Side chains at the interface of a minibinder and a halobacterial cupin

The surface covered by the binder consisted mostly of loops on the target, a cupin type-2 domain-containing protein from Halobacteria. It mixed acidic and hydrophobic side chains with several histidines and lysines, and a helical segment supplied an arginine. Structures and outcomes alike were computed, so a prediction, not an experiment, settled each comparison.

Target sequence: MSYTKANYRDVDELAGALHFMRGPLECDKVGFTVVECDPNWEGKKHDHVELDHEEVYFLVSGSATMVVEGETVELEPGDAIRVSPEDTRQLRNGDEESTLIIAGAP

Starting binder, 79 residues: SNNYLLDELKEKVYEELEKELKKLGAKVVKIADFIFHISFDGGSVQVYVTDKKRIAMDARRPIAKNVEDTIERVIKKLQ

Structure prediction before any mutation:
Amino acid sequence: MSYTKANYRDVDELAGALHFMRGPLECDKVGFTVVECDPNWEGKKHDHVELDHEEVYFLVSGSATMVVEGETVELEPGDAIRVSPEDTRQLRNGDEESTLIIAGAP
Amino acid sequence: SNNYLLDELKEKVYEELEKELKKLGAKVVKIADFIFHISFDGGSVQVYVTDKKRIAMDARRPIAKNVEDTIERVIKKLQ
Repeated sequence: MSYTKANYRDVDELAGALHFMRGPLECDKVGFTVVECDPNWEGKKHDHVELDHEEVYFLVSGSATMVVEGETVELEPGDAIRVSPEDTRQLRNGDEESTLIIAGAP
Repeated sequence: SNNYLLDELKEKVYEELEKELKKLGAKVVKIADFIFHISFDGGSVQVYVTDKKRIAMDARRPIAKNVEDTIERVIKKLQ
């Protein structure tokens, strides 16, 4: 048996909010990111066409909005949204601190 | 290396990856100013720059050894 354990608080932050766990956990097949956003934080608008990478965003706490191909989708704690690789997406935090998880594969 | 501001390091990492990997026929795509996707012959690696100016790589699909070694050399040079 083998496992790798990591705490996201020990992982360097990227873009002021992102904690990439794939590397620290030594994942081969899944990406896992913990996002802790300050109020009004906005991620970059992007897609994953080159990665061919499906993602699910899950809001743990706080409030957030996803803009997917120009359509605004409001998220409440407990919501999950799946985004296809070719779709442009942007995460926008609300007026309070939020925590999200982003899972992706391959 | 230690003399770069964060934004300068991000740009330097992209420039060096593009320059060195072009020689091997590998493709480098700027996903964001801090994330670079490298692909070659069905393999892929992601390189990223953290807010603490650390450079990391995540293997996504097995990639040719010479490409992997080149990425590691660039990272070591700029770290």

The binder faced this surface with four strands and their connecting loops. One part of the site ran from target D12 to G23, and another from target K44 to H53. Below, target residues are always identified as such, and all others belong to the binder. Each trial was made on the best design up to that point, called the baseline, and was compared with it.

Trial 1. With R60→S, predicted recognition of the target continued essentially unaltered. On the fourth strand, R60 had hydrogen-bonded to target H53 and the backbone of target P106, but it also lay against the like charge of target R22. Serine kept almost no contact, and D58 stopped packing against target R22. Relief from repulsion may have offset these losses. The baseline kept its arginine.

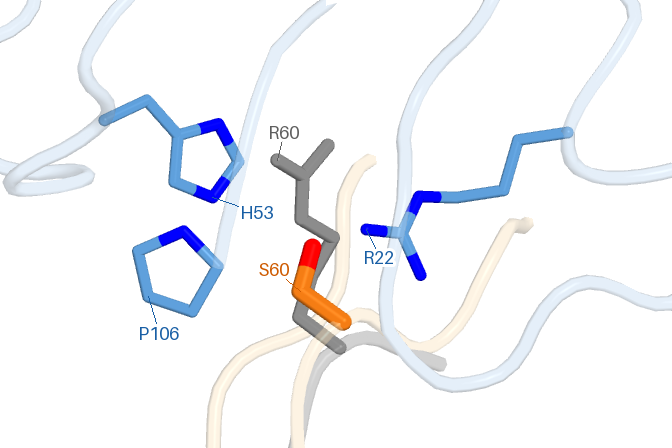
R60→S near target R22, H53 and P106, with the old side chain in gray, the new one in orange and target residues in blue. Here and below, any dashes link polar atoms that lie close in one sampled model; a bond that most other predictions lack is treated as absent in the text.

Trial 2. With V49→Y, the modelled complex seemed far more loosely bound. Valine and tyrosine alike only grazed target L14 from the third strand. Elsewhere, K52 gained a salt bridge to target D12, and D58 lost its packing against target R22. These small shifts did not explain so large a decline.

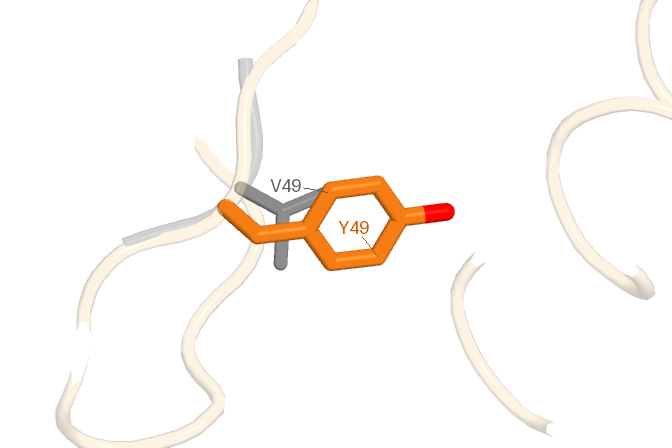
V49→Y, with no target residue close enough to be drawn.

Trial 3. When R54→L and R60→N were introduced together, the predicted complex was much weaker. Both sat on the fourth strand. Leucine gave up the salt bridge and packing between R54 and target D12, while asparagine only brushed target R22, L51 and H53. Since a short side chain had been tolerated at position 60, the lost salt bridge was the likelier cause, although the pair did not isolate it.

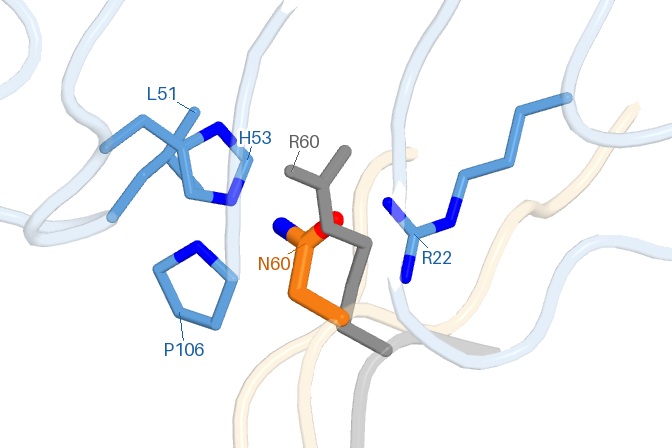
R60→N with target R22, L51, H53 and P106.

Trial 4. The D51→F variant's computed affinity sank far below the baseline. From the loop between the third and fourth strands, D51 had made a backbone-to-backbone hydrogen bond with target E13, rested against target E13 and L14, and hydrogen-bonded to the backbone of target A15 and G16. The variant could not be placed reliably on the target. A small carboxylate suits exposed backbone amides, and a bulky nonpolar ring presumably could not replace it.

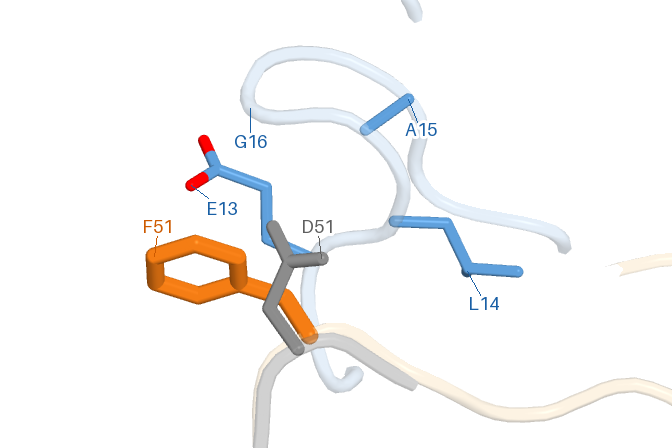
D51→F laid onto the earlier design's pose, with target E13, L14, A15 and G16.

Trial 5. Once A32→L was made, predicted recognition of the target improved. Alanine on the first strand had made no steady contact, whereas leucine reached target K44 and H46, probably supplying a nonpolar surface for the lysine's hydrocarbon stem and the histidine ring. In addition, H37 now met target E50, R60 met target L51, and A59 gained a backbone hydrogen bond to target R22. This variant became the baseline.

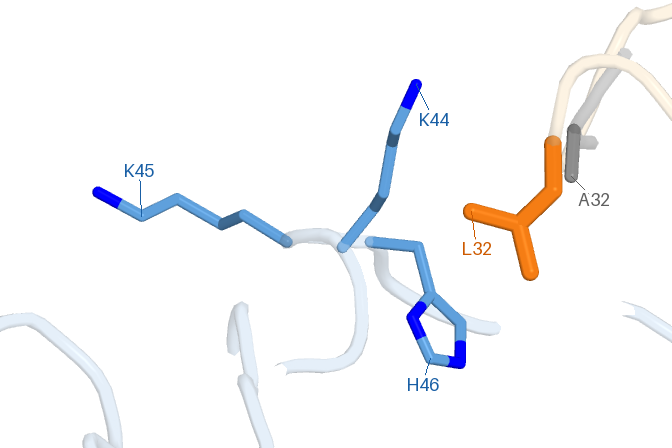
A32→L with target K44, K45 and H46.

Trial 6. With I31→L and F34→M, the modelled complex seemed more loosely bound. L31, on the first strand, gained packing against target L51. In the following loop, however, F34 had covered target L14, A15 and L18, and methionine retained only the first. I35 gained a contact with target L14, but others disappeared, including the backbone hydrogen bond from A59 to target R22. Poorer coverage of the hydrophobic patch was a plausible cause, though neither mutation was tested alone.

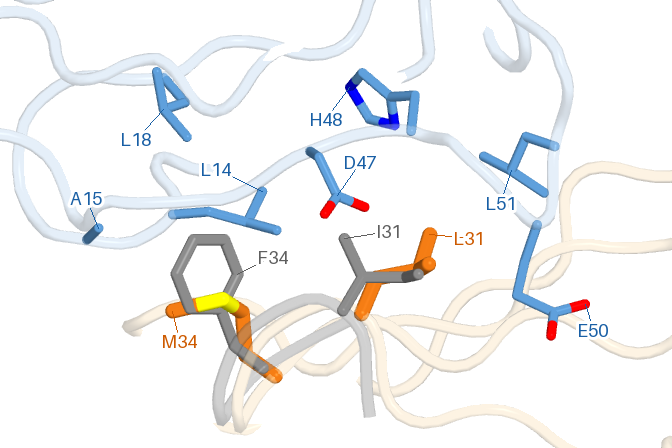
F34→M and I31→L with target L14, A15, L18, D47, H48, E50 and L51.

Trial 7. When L32→N was introduced, the predicted complex was much weaker. Asparagine let go of target K44 and H46. Farther away, target R22 lost its salt bridge with D58 and its hydrogen bond with A59, and R60 left target L51. Because asparagine is close to leucine in size, the result suggested that nonpolar character mattered here as well as reach.

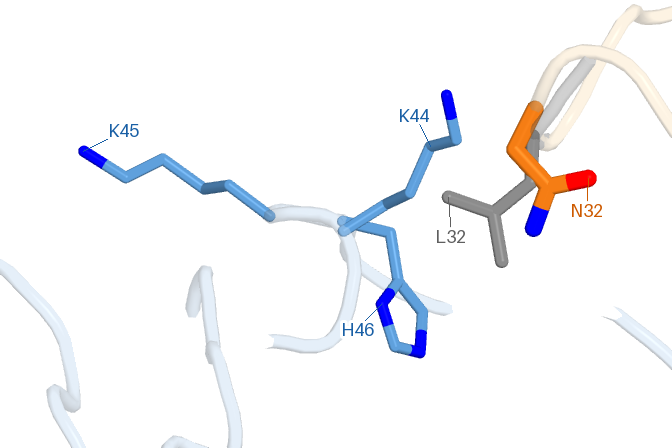
L32→N with target K44, K45 and H46.

Trial 8. The D51→M variant's expected affinity fell far below the baseline. No dependable binding arrangement emerged, so there were no new contacts to interpret. Methionine is more flexible than phenylalanine but likewise a poor hydrogen-bond partner, which again pointed to the aspartate's bonds with the backbone of target A15 and G16.

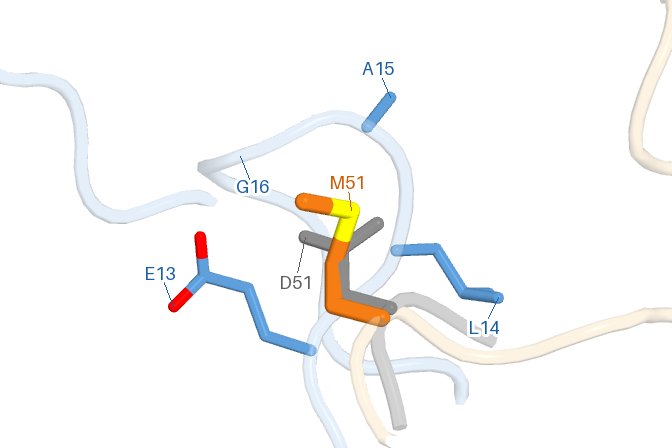
D51→M with target E13, L14, A15 and G16.

Trial 9. After R54→Y, predicted recognition of the target deteriorated sharply. Arginine had lain against target D12 and paired with its charge, whereas the tyrosine variant's position on the target was uncertain. This single mutation supported the reading of trial 3, that a neutral side chain was probably a poor substitute for the positive one facing target D12.

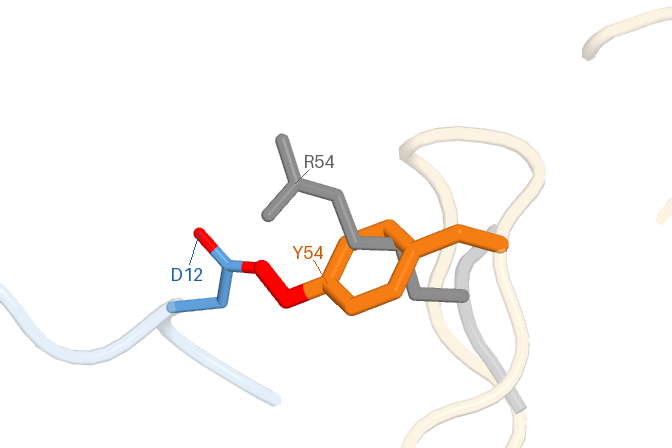
R54→Y with target D12.

Trial 10. With R60→Y, the modelled complex seemed more tightly bound. Tyrosine preserved the packing against target R22 and L51, extended it to target H53, and removed the positive charge beside target R22. Serine had also removed that charge without benefit, so the gain likely depended on a neutral side chain large enough to fill the space. Y60 joined L32 in the baseline.

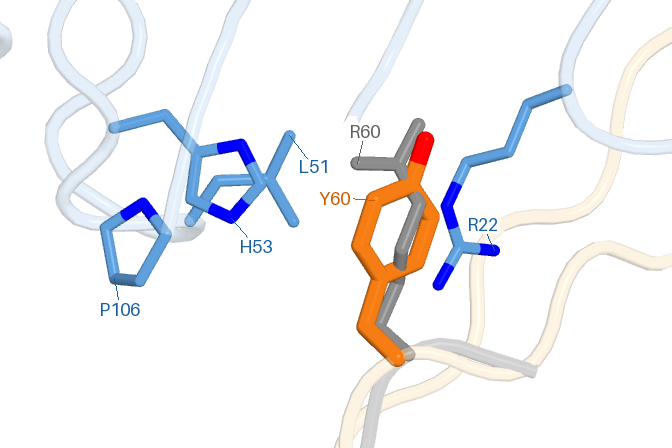
R60→Y with target R22, L51, H53 and P106.

Trial 11. When T50→Y was introduced, the predicted complex was far weaker. Threonine on the third strand had both touched target D12 and hydrogen-bonded to it. Tyrosine lay against target D12 and L14 but lacked the hydrogen bond, and K52 lost contact with target D12. Its hydroxyl probably sat too far from the backbone to serve as threonine's had, and the added packing did not compensate.

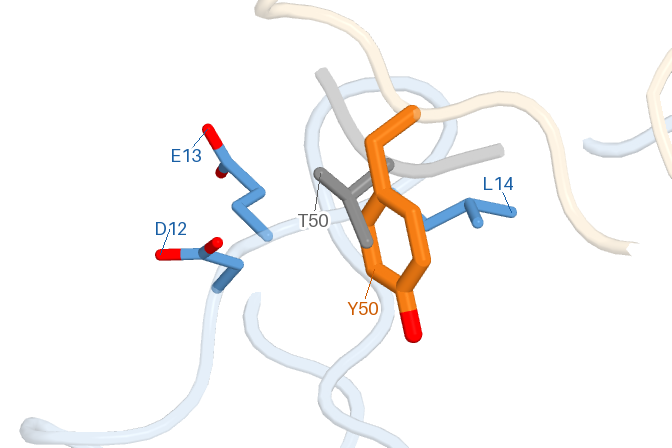
T50→Y with target D12, E13 and L14.

Trial 12. For the variant carrying I35→L and A59→I, computed affinity rose above the baseline. On the second strand, I35 had packed against target F20, while leucine only skimmed target F20 and H48. On the fourth, I59 kept the backbone hydrogen bond that alanine had made to target R22. The contacts did not explain the gain, and neither mutation could be credited alone. Both were carried forward.

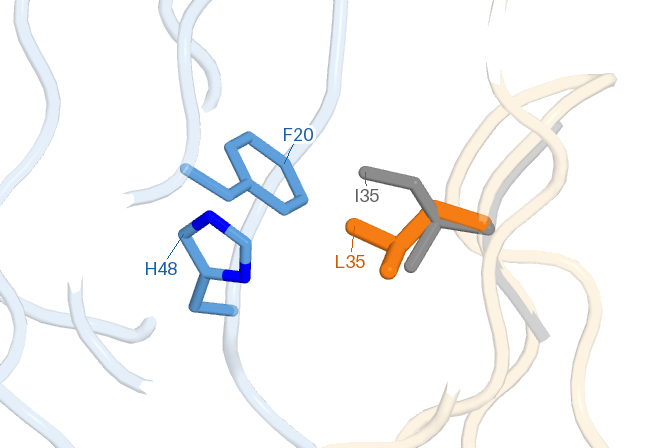
I35→L with target F20 and H48.

Trial 13. Following the reversal Y60→R, predicted recognition of the target deteriorated. Arginine still lay against target R22 and L51, but it gave up the packing against target H53 and brought back the like charge. I59 also lost its backbone hydrogen bond to target R22. The preference for tyrosine thus held in a second sequence background.

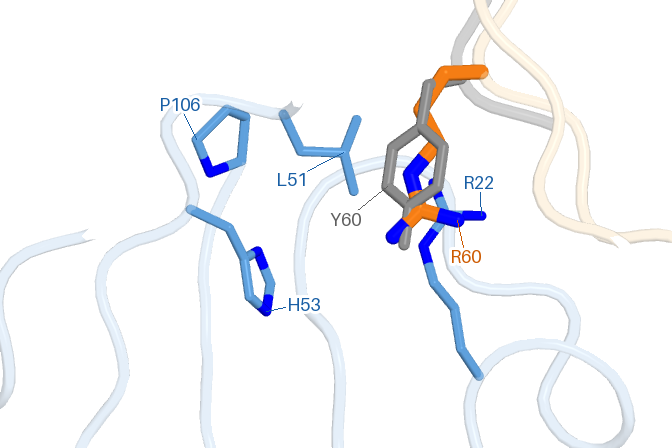
Y60→R with target R22, L51, H53 and P106.

Trial 14. With D51→R, the modelled complex seemed more loosely bound. Aspartate had sat close to the negative charge of target E13, and arginine turned that pairing into a salt bridge while keeping the backbone-to-backbone bond. Yet it lost the hydrogen bonds to target A15 and G16 and the packing against target E13 and L14. That close fit was apparently worth more than matching the charges.

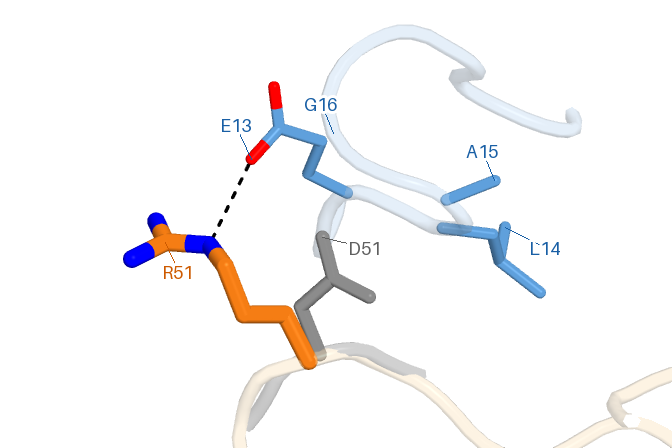
D51→R with target E13, L14, A15 and G16.

Trial 15. When K52→R was introduced, the predicted complex was about as tight as before. Both side chains leaned on target D12 from the binder's loop, consistent with two long, positive residues doing the same job. The baseline retained lysine.

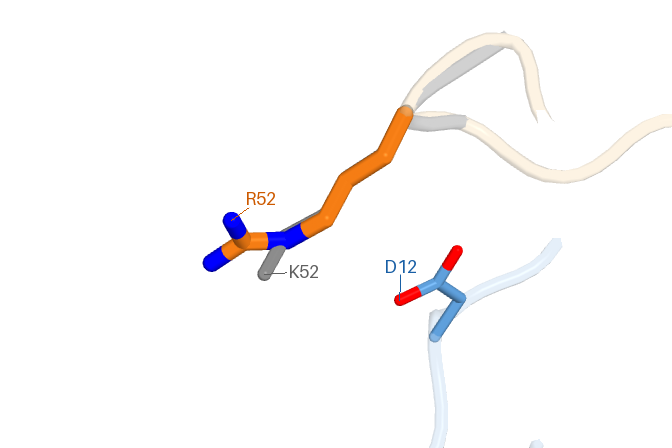
K52→R with target D12.

Trial 16. The F34→W variant's expected affinity stayed roughly level with the baseline. Tryptophan maintained the contacts with target L14, A15 and L18 and added target F20, while T50 picked up target L14. The extra contact brought no clear benefit, perhaps because phenylalanine already covered enough of the patch. F34 stayed.

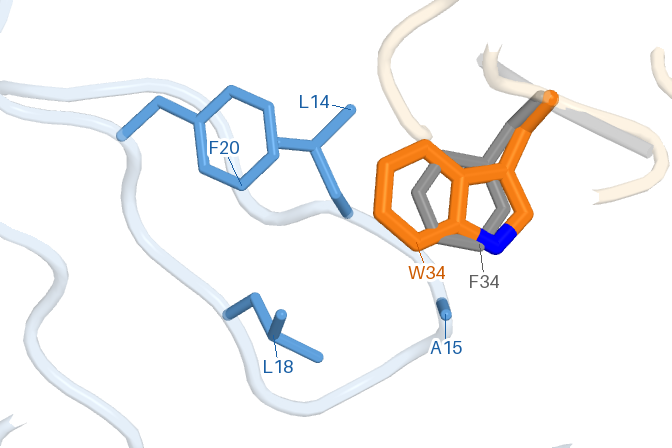
F34→W with target L14, A15, L18 and F20.

Trial 17. Once F34→K and D58→Q were made, predicted recognition of the target deteriorated greatly. Lysine scarcely reached the hydrophobic patch that F34 had covered. On the fourth strand, glutamine lay against target F20 and R22 but lacked the aspartate's salt bridge to target R22 and hydrogen bond to the backbone of target G23. L32 also left target K44, although L35 and D51 gained some packing. Either the lost ring or the lost charge pair, or both, could have been responsible.

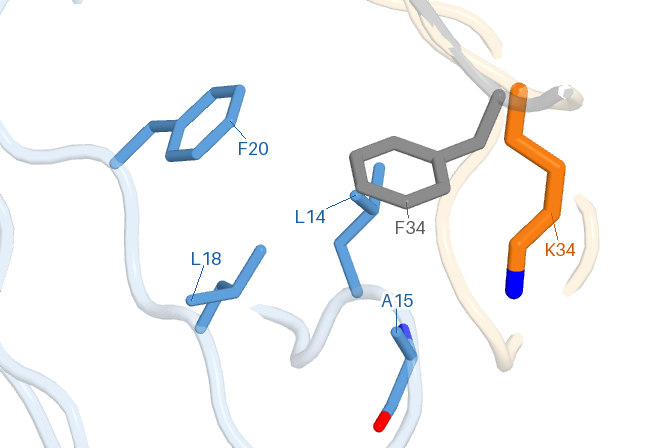
F34→K with target L14, A15, L18 and F20.

Trial 18. With Q46→M and D51→K, the modelled complex seemed less tightly bound. Position 46, on the third strand, made only glancing contact before and after. Lysine behaved much as arginine had, keeping the backbone bond and forming a salt bridge with target E13 but releasing target L14, A15 and G16. New contacts from L35 to target F20 and a salt bridge from K52 to target D12 did not make up the difference. The parallel with trial 14 implicated position 51 without clearing M46.

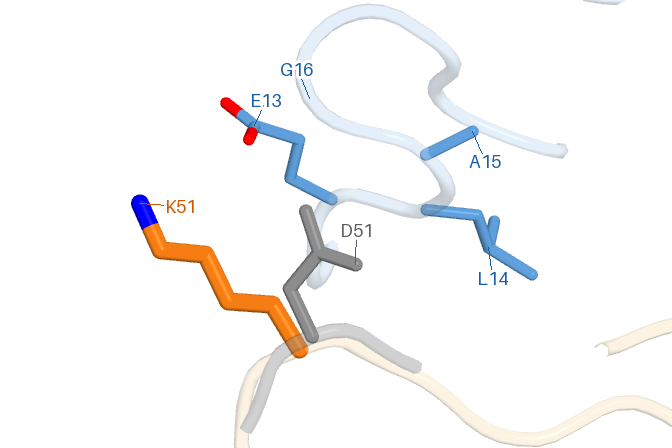
D51→K with target E13, L14, A15 and G16.

Trial 19. When R61→K was introduced, the predicted strength of the complex was little different. Neither residue made steady contact with the target from the loop after the fourth strand, and the charge was conserved. The baseline was unchanged.

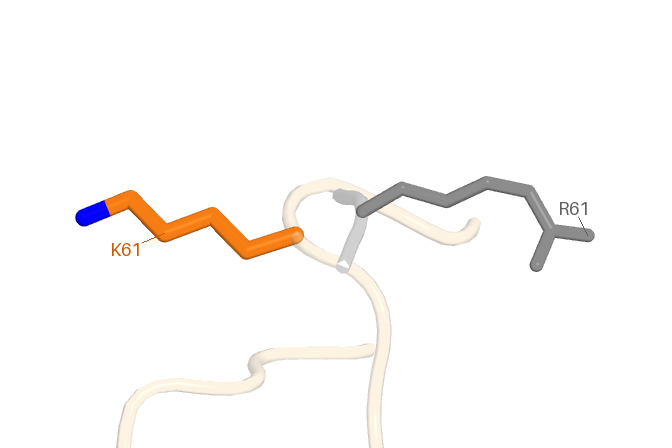
R61→K, with no target residue close enough to be drawn.

The best design overall was that of trial 12, which carried A32→L, I35→L, A59→I and R60→Y. Its predicted binding ranked far above that of the start, and its interface was modelled with confidence.

Final binder: SNNYLLDELKEKVYEELEKELKKLGAKVVKILDFLFHISFDGGSVQVYVTDKKRIAMDIYRPIAKNVEDTIERVIKKLQ

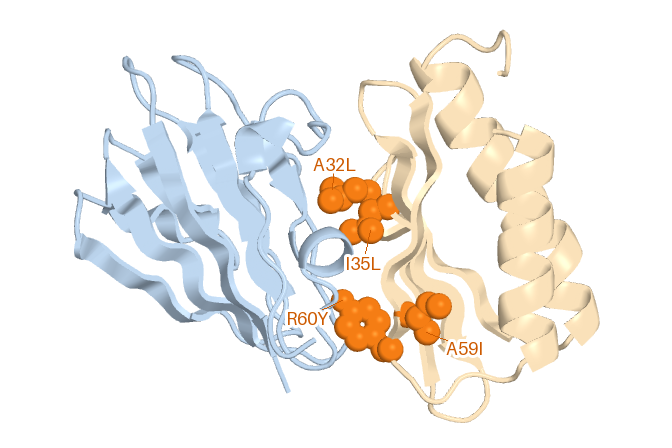
The whole final complex, with the target in pale blue, the binder in pale orange and the side chains that differ from the start as orange spheres.

Against this target, the predictions favored a precise polar fit to the loop from target D12 to G16. That meant a short hydroxyl side chain at binder position 50 and arginine at 54, both facing target D12, and aspartate at 51 to engage the loop's backbone despite the acid nearby. They also favored nonpolar or aromatic packing: leucine at 32 against target K44 and H46, phenylalanine or tryptophan at 34 over target L14, A15 and L18, and tyrosine at 60 among target R22, L51 and H53.

L35 and I59 were favored as a pair, and the salt bridge from D58 to target R22 appeared worth keeping, although it was never tested alone. Y48 against target L14 and F20, and K27, V29 and H37 around target E50, belonged to the interface but were not varied. Positions 52 and 61 accepted either lysine or arginine.

The predictions argued against hydrophobic residues at 51 and, less severely, positive ones. They also disfavored removing the charge at 54, placing asparagine at 32 or tyrosine at 49 or 50, and probably giving up the aromatic ring at 34. In the variants that broke a hydrogen bond to the target's D12 to G16 loop, neither added packing nor a new salt bridge restored predicted binding.